Mutations in a nanobody designed against 7,8-dihydroneopterin aldolase

Target, 7,8-dihydroneopterin aldolase from Bacteroidota: MSRNPEQYPLVELRGMQFFAYHGCYEQERKVGNRFLVELKMRAEESQALVSDDISDALNYAQAYQVVAREMAVPSHLLEHVANRILTGLFASFPQLHWASITIEKLNPPLGGNVYSSAVTLERERGEGAE

Starting nanobody: DVQLVESGGGLVQPGGSLRLSCAASGRTFEILFMGWFRQAPGKEREFVVAINRDGMTMDAVSLEGRFTISRDNAKNTVYLQINSLRPEDTAVYYCASIIPRLAIAVNDPDWWDYWGQGTLVTVSS

In silico complex, binder last:
Amino acid sequence: MSRNPEQYPLVELRGMQFFAYHGCYEQERKVGNRFLVELKMRAEESQALVSDDISDALNYAQAYQVVAREMAVPSHLLEHVANRILTGLFASFPQLHWASITIEKLNPPLGGNVYSSAVTLERERGEGAE
Amino acid sequence: DVQLVESGGGLVQPGGSLRLSCAASGRTFEILFMGWFRQAPGKEREFVVAINRDGMTMDAVSLEGRFTISRDNAKNTVYLQINSLRPEDTAVYYCASIIPRLAIAVNDPDWWDYWGQGTLVTVSS
Repeated sequence: MSRNPEQYPLVELRGMQFFAYHGCYEQERKVGNRFLVELKMRAEESQALVSDDISDALNYAQAYQVVAREMAVPSHLLEHVANRILTGLFASFPQLHWASITIEKLNPPLGGNVYSSAVTLERERGEGAE
Repeated sequence: DVQLVESGGGLVQPGGSLRLSCAASGRTFEILFMGWFRQAPGKEREFVVAINRDGMTMDAVSLEGRFTISRDNAKNTVYLQINSLRPEDTAVYYCASIIPRLAIAVNDPDWWDYWGQGTLVTVSS
């Protein structure tokens, strides 16, 4: 029986702005760059919708700490950072059914006139054989 | 410890410009990340702009580039240039600094280690 993640409320952390040191070029890892990060999550929070109790809700501060922790580990590829963030979120929140992380690097060194490059990675809990 | 003292606030007319200064004292100014926040009456402290030790800047996505930060390491000073002032820019402006880390969430006030006492900017209609 398939699950429908759109039935769970959407929780977002928007507008996270970082200085960080991800990139394939040595100068990027030395000087750093500007990053914008967005996290979207759907989790079983039906009790929080009724109870108005913080203990029943997804802990936004803990999710933010996962993002910040993984952003602090420099990587060559933004896909690798995104994967670590998703892995950490699913390990930290058993109620999490779906998440999407977007990491946007401003003024990427692509040799052209590009405002930003971004990676979006998403994951569902239980993907694959059951 | 780092001590931060802001100056240059005051009363300005809409459409005008203002330059704020933040003098830092203590050790290691040249390695600090510096930034400006503001707090309007009845609101939470809001990120304005930051500059890393190498001069790379990041401004709040909501402020449309009207705020420019610069630093002068020889004078241990950062500046905030505010252009095209609007009445909604009325706030106490705070200078802040961070001891460097491998990632800095610049728009989260809880990540900033040291704070000045603020300087008031009033934009009258």

The site centred on target residues Gly15 to Tyr21, largely a strand, with Val31, Arg34 and Leu36 nearby and a helical stretch from Tyr64 to Ala72. The binder's CDR3 paired with the strand through backbone hydrogen bonds, Ile104 with target Phe19 and Val106 with target Gln17, while CDR2 lay against target Phe19 and Arg34. Residues are numbered sequentially along each chain, not by an antibody scheme. All structures and changes in binding described here were computed, and none was measured.

In round 1, N52K+M56L+L102G increased predicted affinity and became the baseline. Binder Lys52 rested against target Phe19, which asparagine had only grazed, and Leu56 kept methionine's contacts with target Phe19 and Arg34 but lost Asn33. Gly102 gave up leucine's contact with target Pro74. The long aliphatic stem of lysine may have covered the aromatic ring better, although its effect was not isolated.

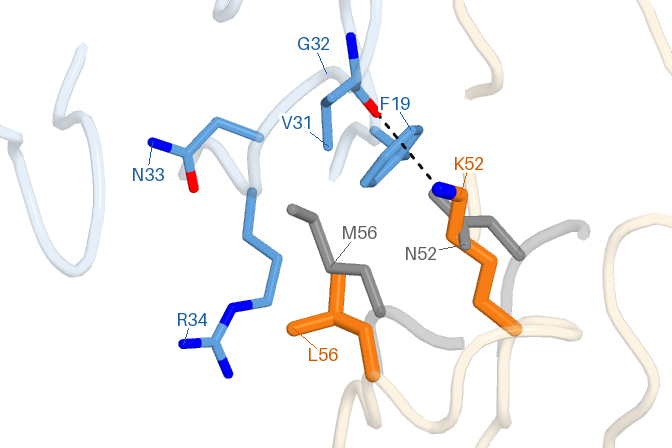
M56L and N52K near target Phe19, Val31 and Arg34, with old side chains gray, new ones orange and target residues blue. Each close-up shows one of several predicted models, with close polar atoms joined by dashes; the text follows the consensus of the predictions, so the two can differ.

Round 2 tested F33L+L56Y+D59N+D108I, and predicted affinity decreased sharply. The binder could not be placed reliably, leaving only the old contacts as a guide. Binder Phe33 and Leu56 had touched target Phe19, Asp59 had made a backbone hydrogen bond with target Gln17, and Asp108 had hydrogen-bonded to target Tyr64. An isoleucine side chain cannot make that last bond, which was one plausible cost.

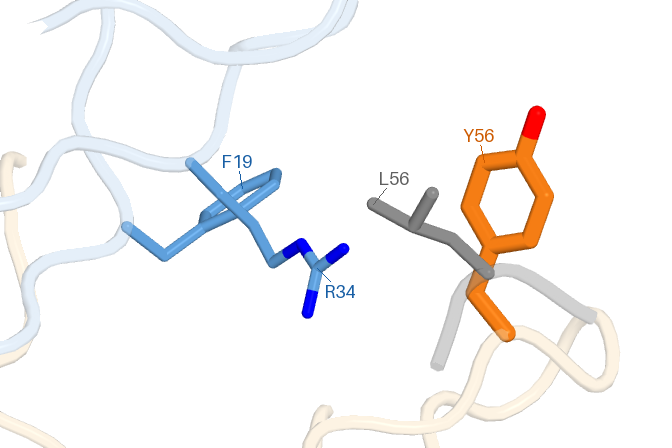
L56Y beside target Phe19 and Arg34.

Predicted affinity decreased with K52R+I104F in round 3. Binder Arg52 hydrogen-bonded to the backbone of target Val31 instead of lying on Phe19, while Phe104 kept the backbone pairing with Phe19 and added packing against it. In CDR2, Asp59 gained a salt bridge to target Arg34, but Leu56 lost its packing and Thr57 its hydrogen bond. This rearrangement may have outweighed the new contacts.

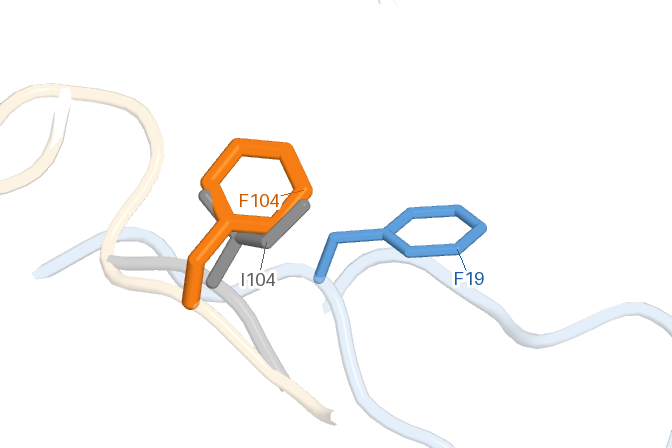
I104F next to target Phe19.

A105Q+D108K, in round 4, caused a large decrease in predicted affinity. Binder Ala105 had sat against target Phe18 and Asp108 against target Tyr64, but the mutant gave no dependable complex. Glutamine may have been too bulky beside the paired strands, and lysine replaced a negative hydrogen-bond acceptor with a longer, positive donor.

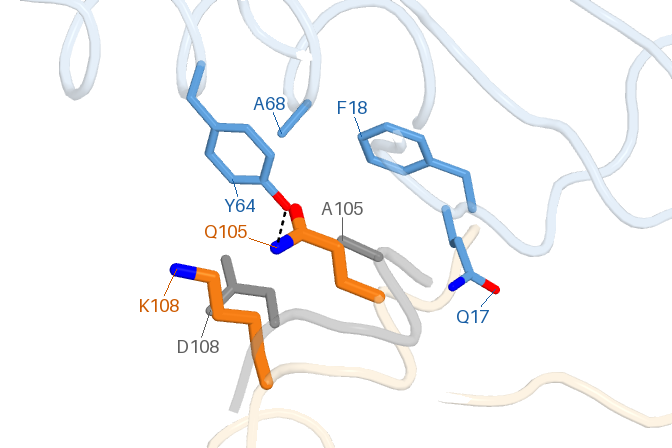
A105Q and D108K with target Gln17, Phe18, Tyr64 and Ala68.

Round 5 introduced I98V+D110S, which increased predicted affinity and was carried forward. Neither CDR3 position touched the target consistently before or after, although binder Trp111 regained a contact with target Ala68 that had been lost in round 1. The smaller side chains may have let the loop settle differently, but direct contacts did not explain the gain.

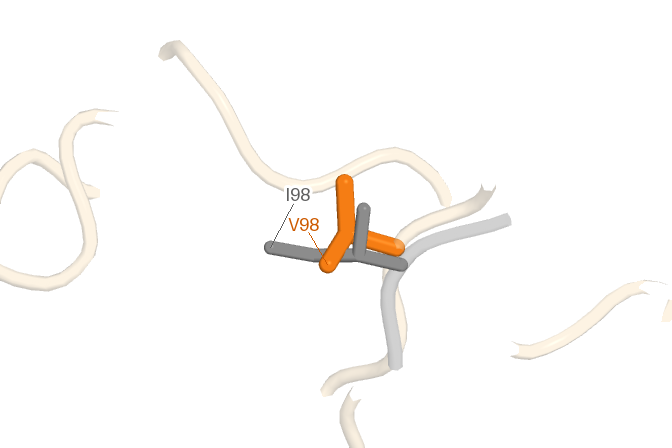
I98V, with no target residue close enough to be drawn.

With F33V+G102R+A103V+D108N in round 6, predicted affinity decreased. Binder Val33 still met target Phe19, Arg102 stayed at the fringe as glycine had, and Asn108 preserved the hydrogen bond to target Tyr64. Val103 kept alanine's contact with target Ala72 and exchanged Ala20 for Phe18 and Met71. Since the interface was largely preserved and even gained packing, it offered no clear cause.

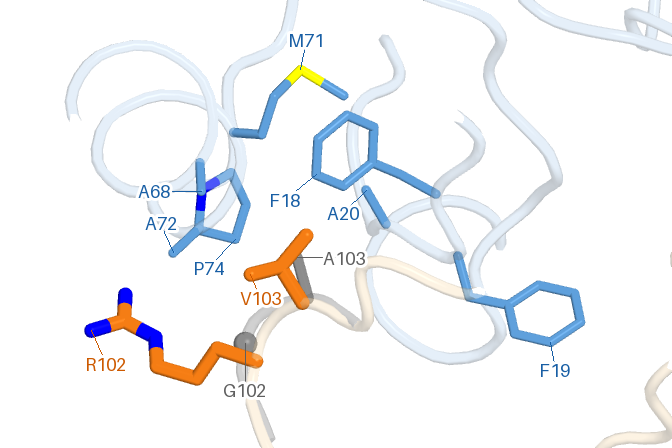
A103V and G102R near target Phe18, Ala20, Met71 and Ala72.

A steep decrease in predicted affinity followed F33Y+D59Y+I104L+A105V in round 7. No trustworthy binding arrangement emerged. All the replaced residues had engaged the target strand: binder Phe33 and Ile104 at Phe19, Asp59 at Gln17, and Ala105 at Phe18. Added bulk at positions 33, 59 and 105 could have kept the binder from approaching closely enough to pair backbones.

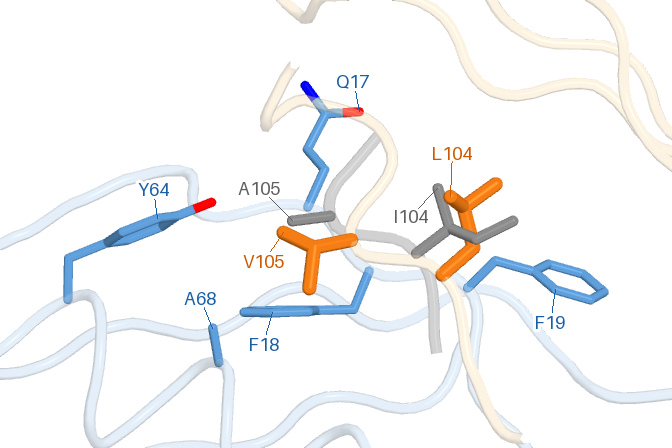
A105V and I104L alongside target Gln17, Phe18 and Phe19.

Round 8 combined M58Q+R101W+I104F+D108M and greatly decreased predicted affinity. The binder's position was again uncertain. Its Met58 had lain against target Phe19 and Arg34, where polar glutamine would offer less hydrophobic cover, and Met108 would be a poor hydrogen-bond partner for target Tyr64. Neither cost could be separated from the new aromatic rings at peripheral position 101 and strand-pairing position 104.

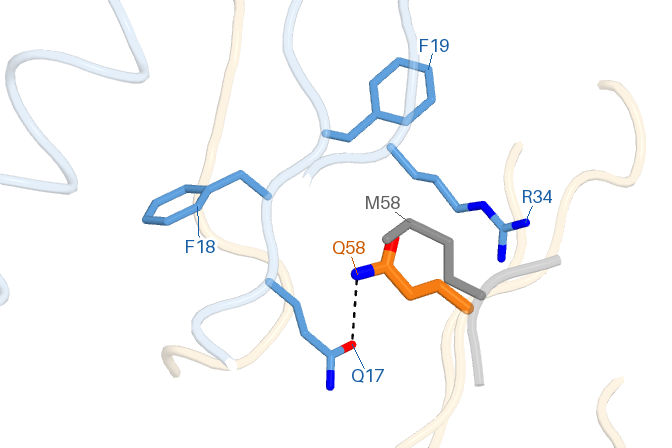
M58Q among target Gln17, Phe18, Phe19 and Arg34.

In round 9, L56Q+D59E+W111L decreased predicted affinity by a wide margin. Binder Gln56 kept contact with target Phe19 but not Arg34, and Leu111 lost tryptophan's contact with target Ala68. Glu59 formed a salt bridge with Arg34 in place of the backbone hydrogen bond to target Gln17, and binder Val61 also released Gln17. As in round 3, the added charge pair apparently failed to compensate for lost contacts.

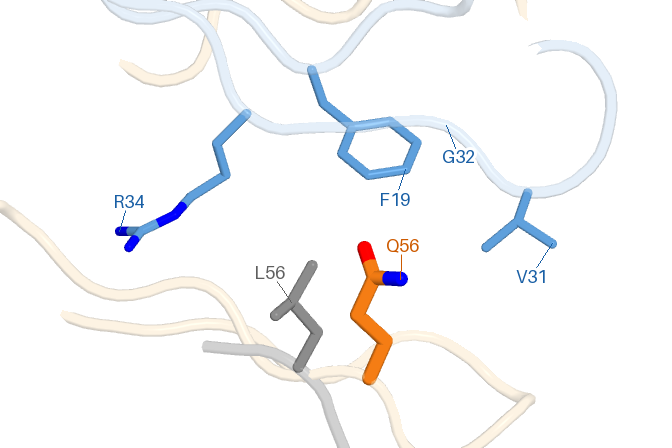
L56Q near target Phe19, Val31 and Arg34.

Predicted affinity increased in round 10 with F29S+I99P+G102P+W111E, and this design became the baseline. Binder Pro102 settled against target Ala72, which glycine had only skimmed. Positions 29 and 99 had no lasting target contact in either form, and Glu111 lost the contact with target Ala68, suggesting that it was dispensable. The prolines may have stiffened CDR3 in a suitable shape, though neither was tested alone.

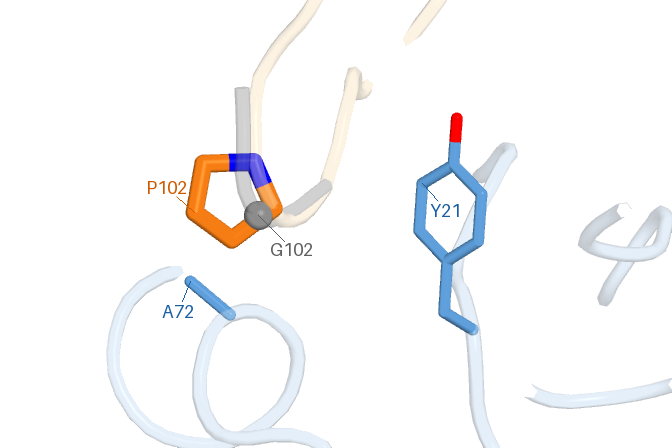
G102P with target Tyr21 and Ala72.

Round 11 brought L56N+T57V+A105N+N107L and a large decrease in predicted affinity. The modelled complex was too uncertain to interpret. In the baseline, binder Asn107 had hydrogen-bonded to the backbone of target Gly15 and Gln17, which a leucine side chain cannot do. The other mutations put polar amides where Leu56 and Ala105 had met target phenylalanines and altered Thr57, a partner of target Arg34, so several causes were possible.

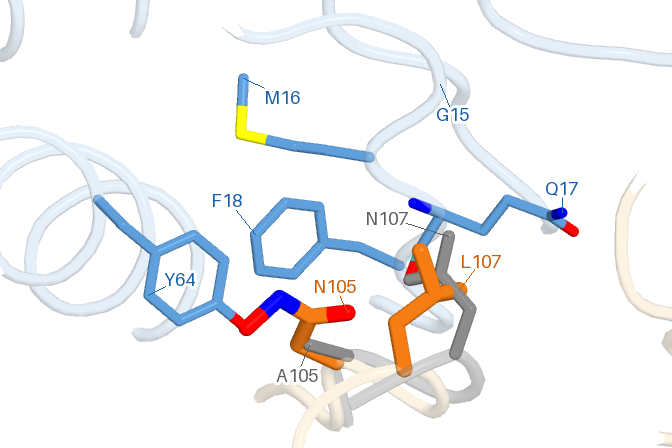
A105N and N107L beside target Gly15, Gln17, Phe18 and Tyr64.

For T57S+A105P+N107D in round 12, predicted affinity decreased markedly. Binder Ser57 lost threonine's backbone hydrogen bond with target Arg34, while Pro105 still touched target Phe18. Asp107 held the backbone of target Gln17 but not Gly15, perhaps because aspartate lacks the donor group of asparagine. Hydrogen bonds from binder Val61 to target Gln17 and from binder Asp108 to target Tyr64 also disappeared.

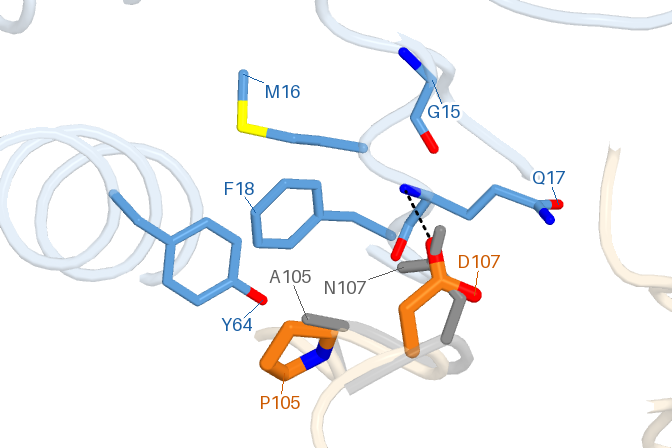
N107D and A105P near target Gly15, Gln17, Phe18 and Tyr64.

L56F+T57Y+V106D strongly decreased predicted affinity in round 13. Binder Asp106 retained the backbone pairing with target Gln17 and added a salt bridge to target Arg34. However, binder Phe56 shifted from Arg34 to Asn33 while staying on Phe19, Tyr57 had no stable contact, and Asp59 and Val61 detached from Gln17. The larger aromatic residues or the new charge may have displaced CDR2.

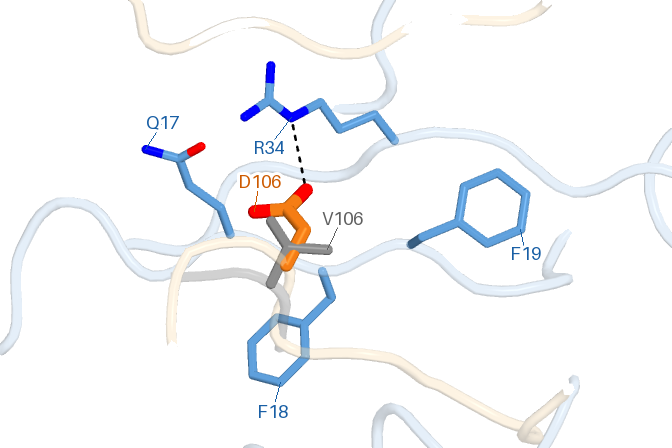
V106D with target Gln17, Phe19 and Arg34.

In round 14, predicted affinity decreased steeply with F33V+R101L+A105Y. Binder Val33 remained on target Phe19, and Leu101, like arginine, only brushed target Tyr21. Tyr105 reached beyond target Phe18 to Met16 and Tyr64, but binder Asn107 lost its bond to the backbone of target Gly15. The large ring may have gained its packing at the expense of the fit along the strand.

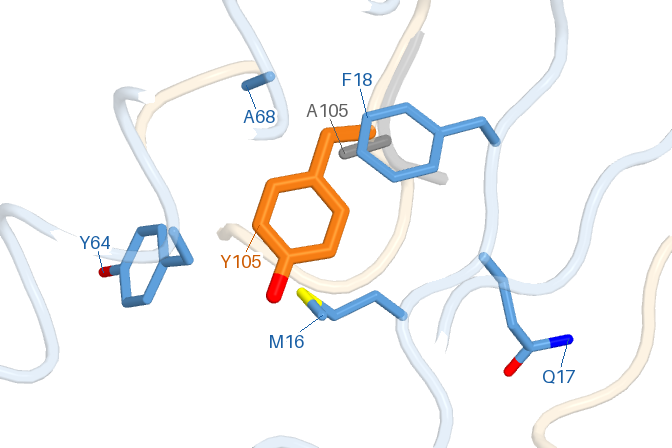
A105Y among target Met16, Phe18 and Tyr64.

Round 15 tested R101V+P102F, and the decrease in predicted affinity was large. Binder position 101 remained in marginal contact with target Tyr21. Phe102 replaced proline's packing against target Ala72 with glancing contacts spread over Phe19 to Tyr21, Ala72 and Pro74. Losing both that fit and proline's backbone restraint was a plausible cause, although removing the arginine may also have mattered.

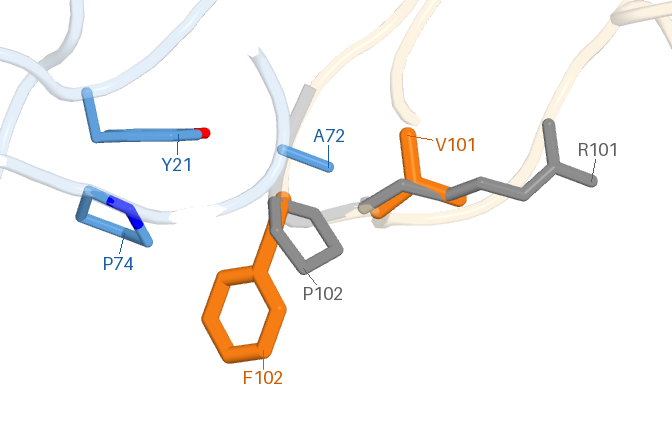
P102F and R101V near target Tyr21, Ala72 and Pro74.

The best design was the round 10 baseline, N52K+M56L+I98V+D110S+F29S+I99P+L102P+W111E relative to the start, with a large overall increase in predicted affinity and a confidently modelled interface.

Its sequence: DVQLVESGGGLVQPGGSLRLSCAASGRTSEILFMGWFRQAPGKEREFVVAIKRDGLTMDAVSLEGRFTISRDNAKNTVYLQINSLRPEDTAVYYCASVPPRPAIAVNDPSEWDYWGQGTLVTVSS

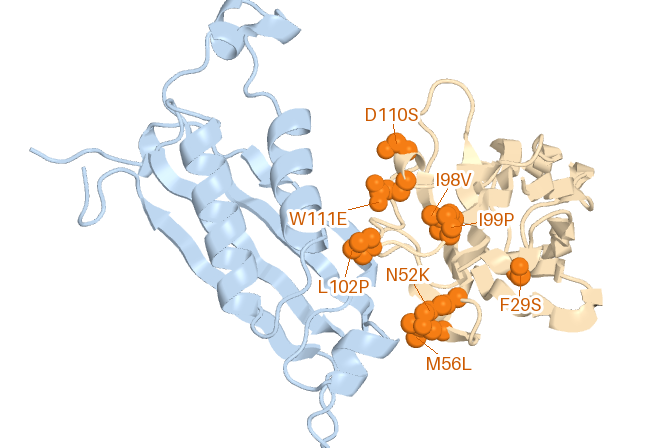
The whole final complex, with the target pale blue, the binder pale orange and side chains that differ from the start as orange spheres.

Overall, the predictions favored a binder whose CDR3 backbone paired with target Phe19 and Gln17 through Ile104 and Val106, with a small alanine at 105 against target Phe18. They favored asparagine at binder 107, able to donate and accept hydrogen bonds at the target backbone, and an acceptor such as Asp108 facing target Tyr64. Compact Pro102 and Ala103 suited the surface at target Ala72. Target Phe19 was best covered by the nonpolar parts of binder Phe33, Lys52, Leu56 and Met58, while Thr57, Asp59 and Val61 made backbone hydrogen bonds with target Arg34 or Gln17.

The predictions disfavored designs that enlarged binder Ala105, put polar or aromatic residues at 56, placed arginine or phenylalanine at 102, or replaced Thr57, Asp59, Asn107 or Asp108. New salt bridges to target Arg34 always came with lost hydrogen bonds and lower predicted affinity. Because every round changed several residues together, these preferences for individual positions remain inferences.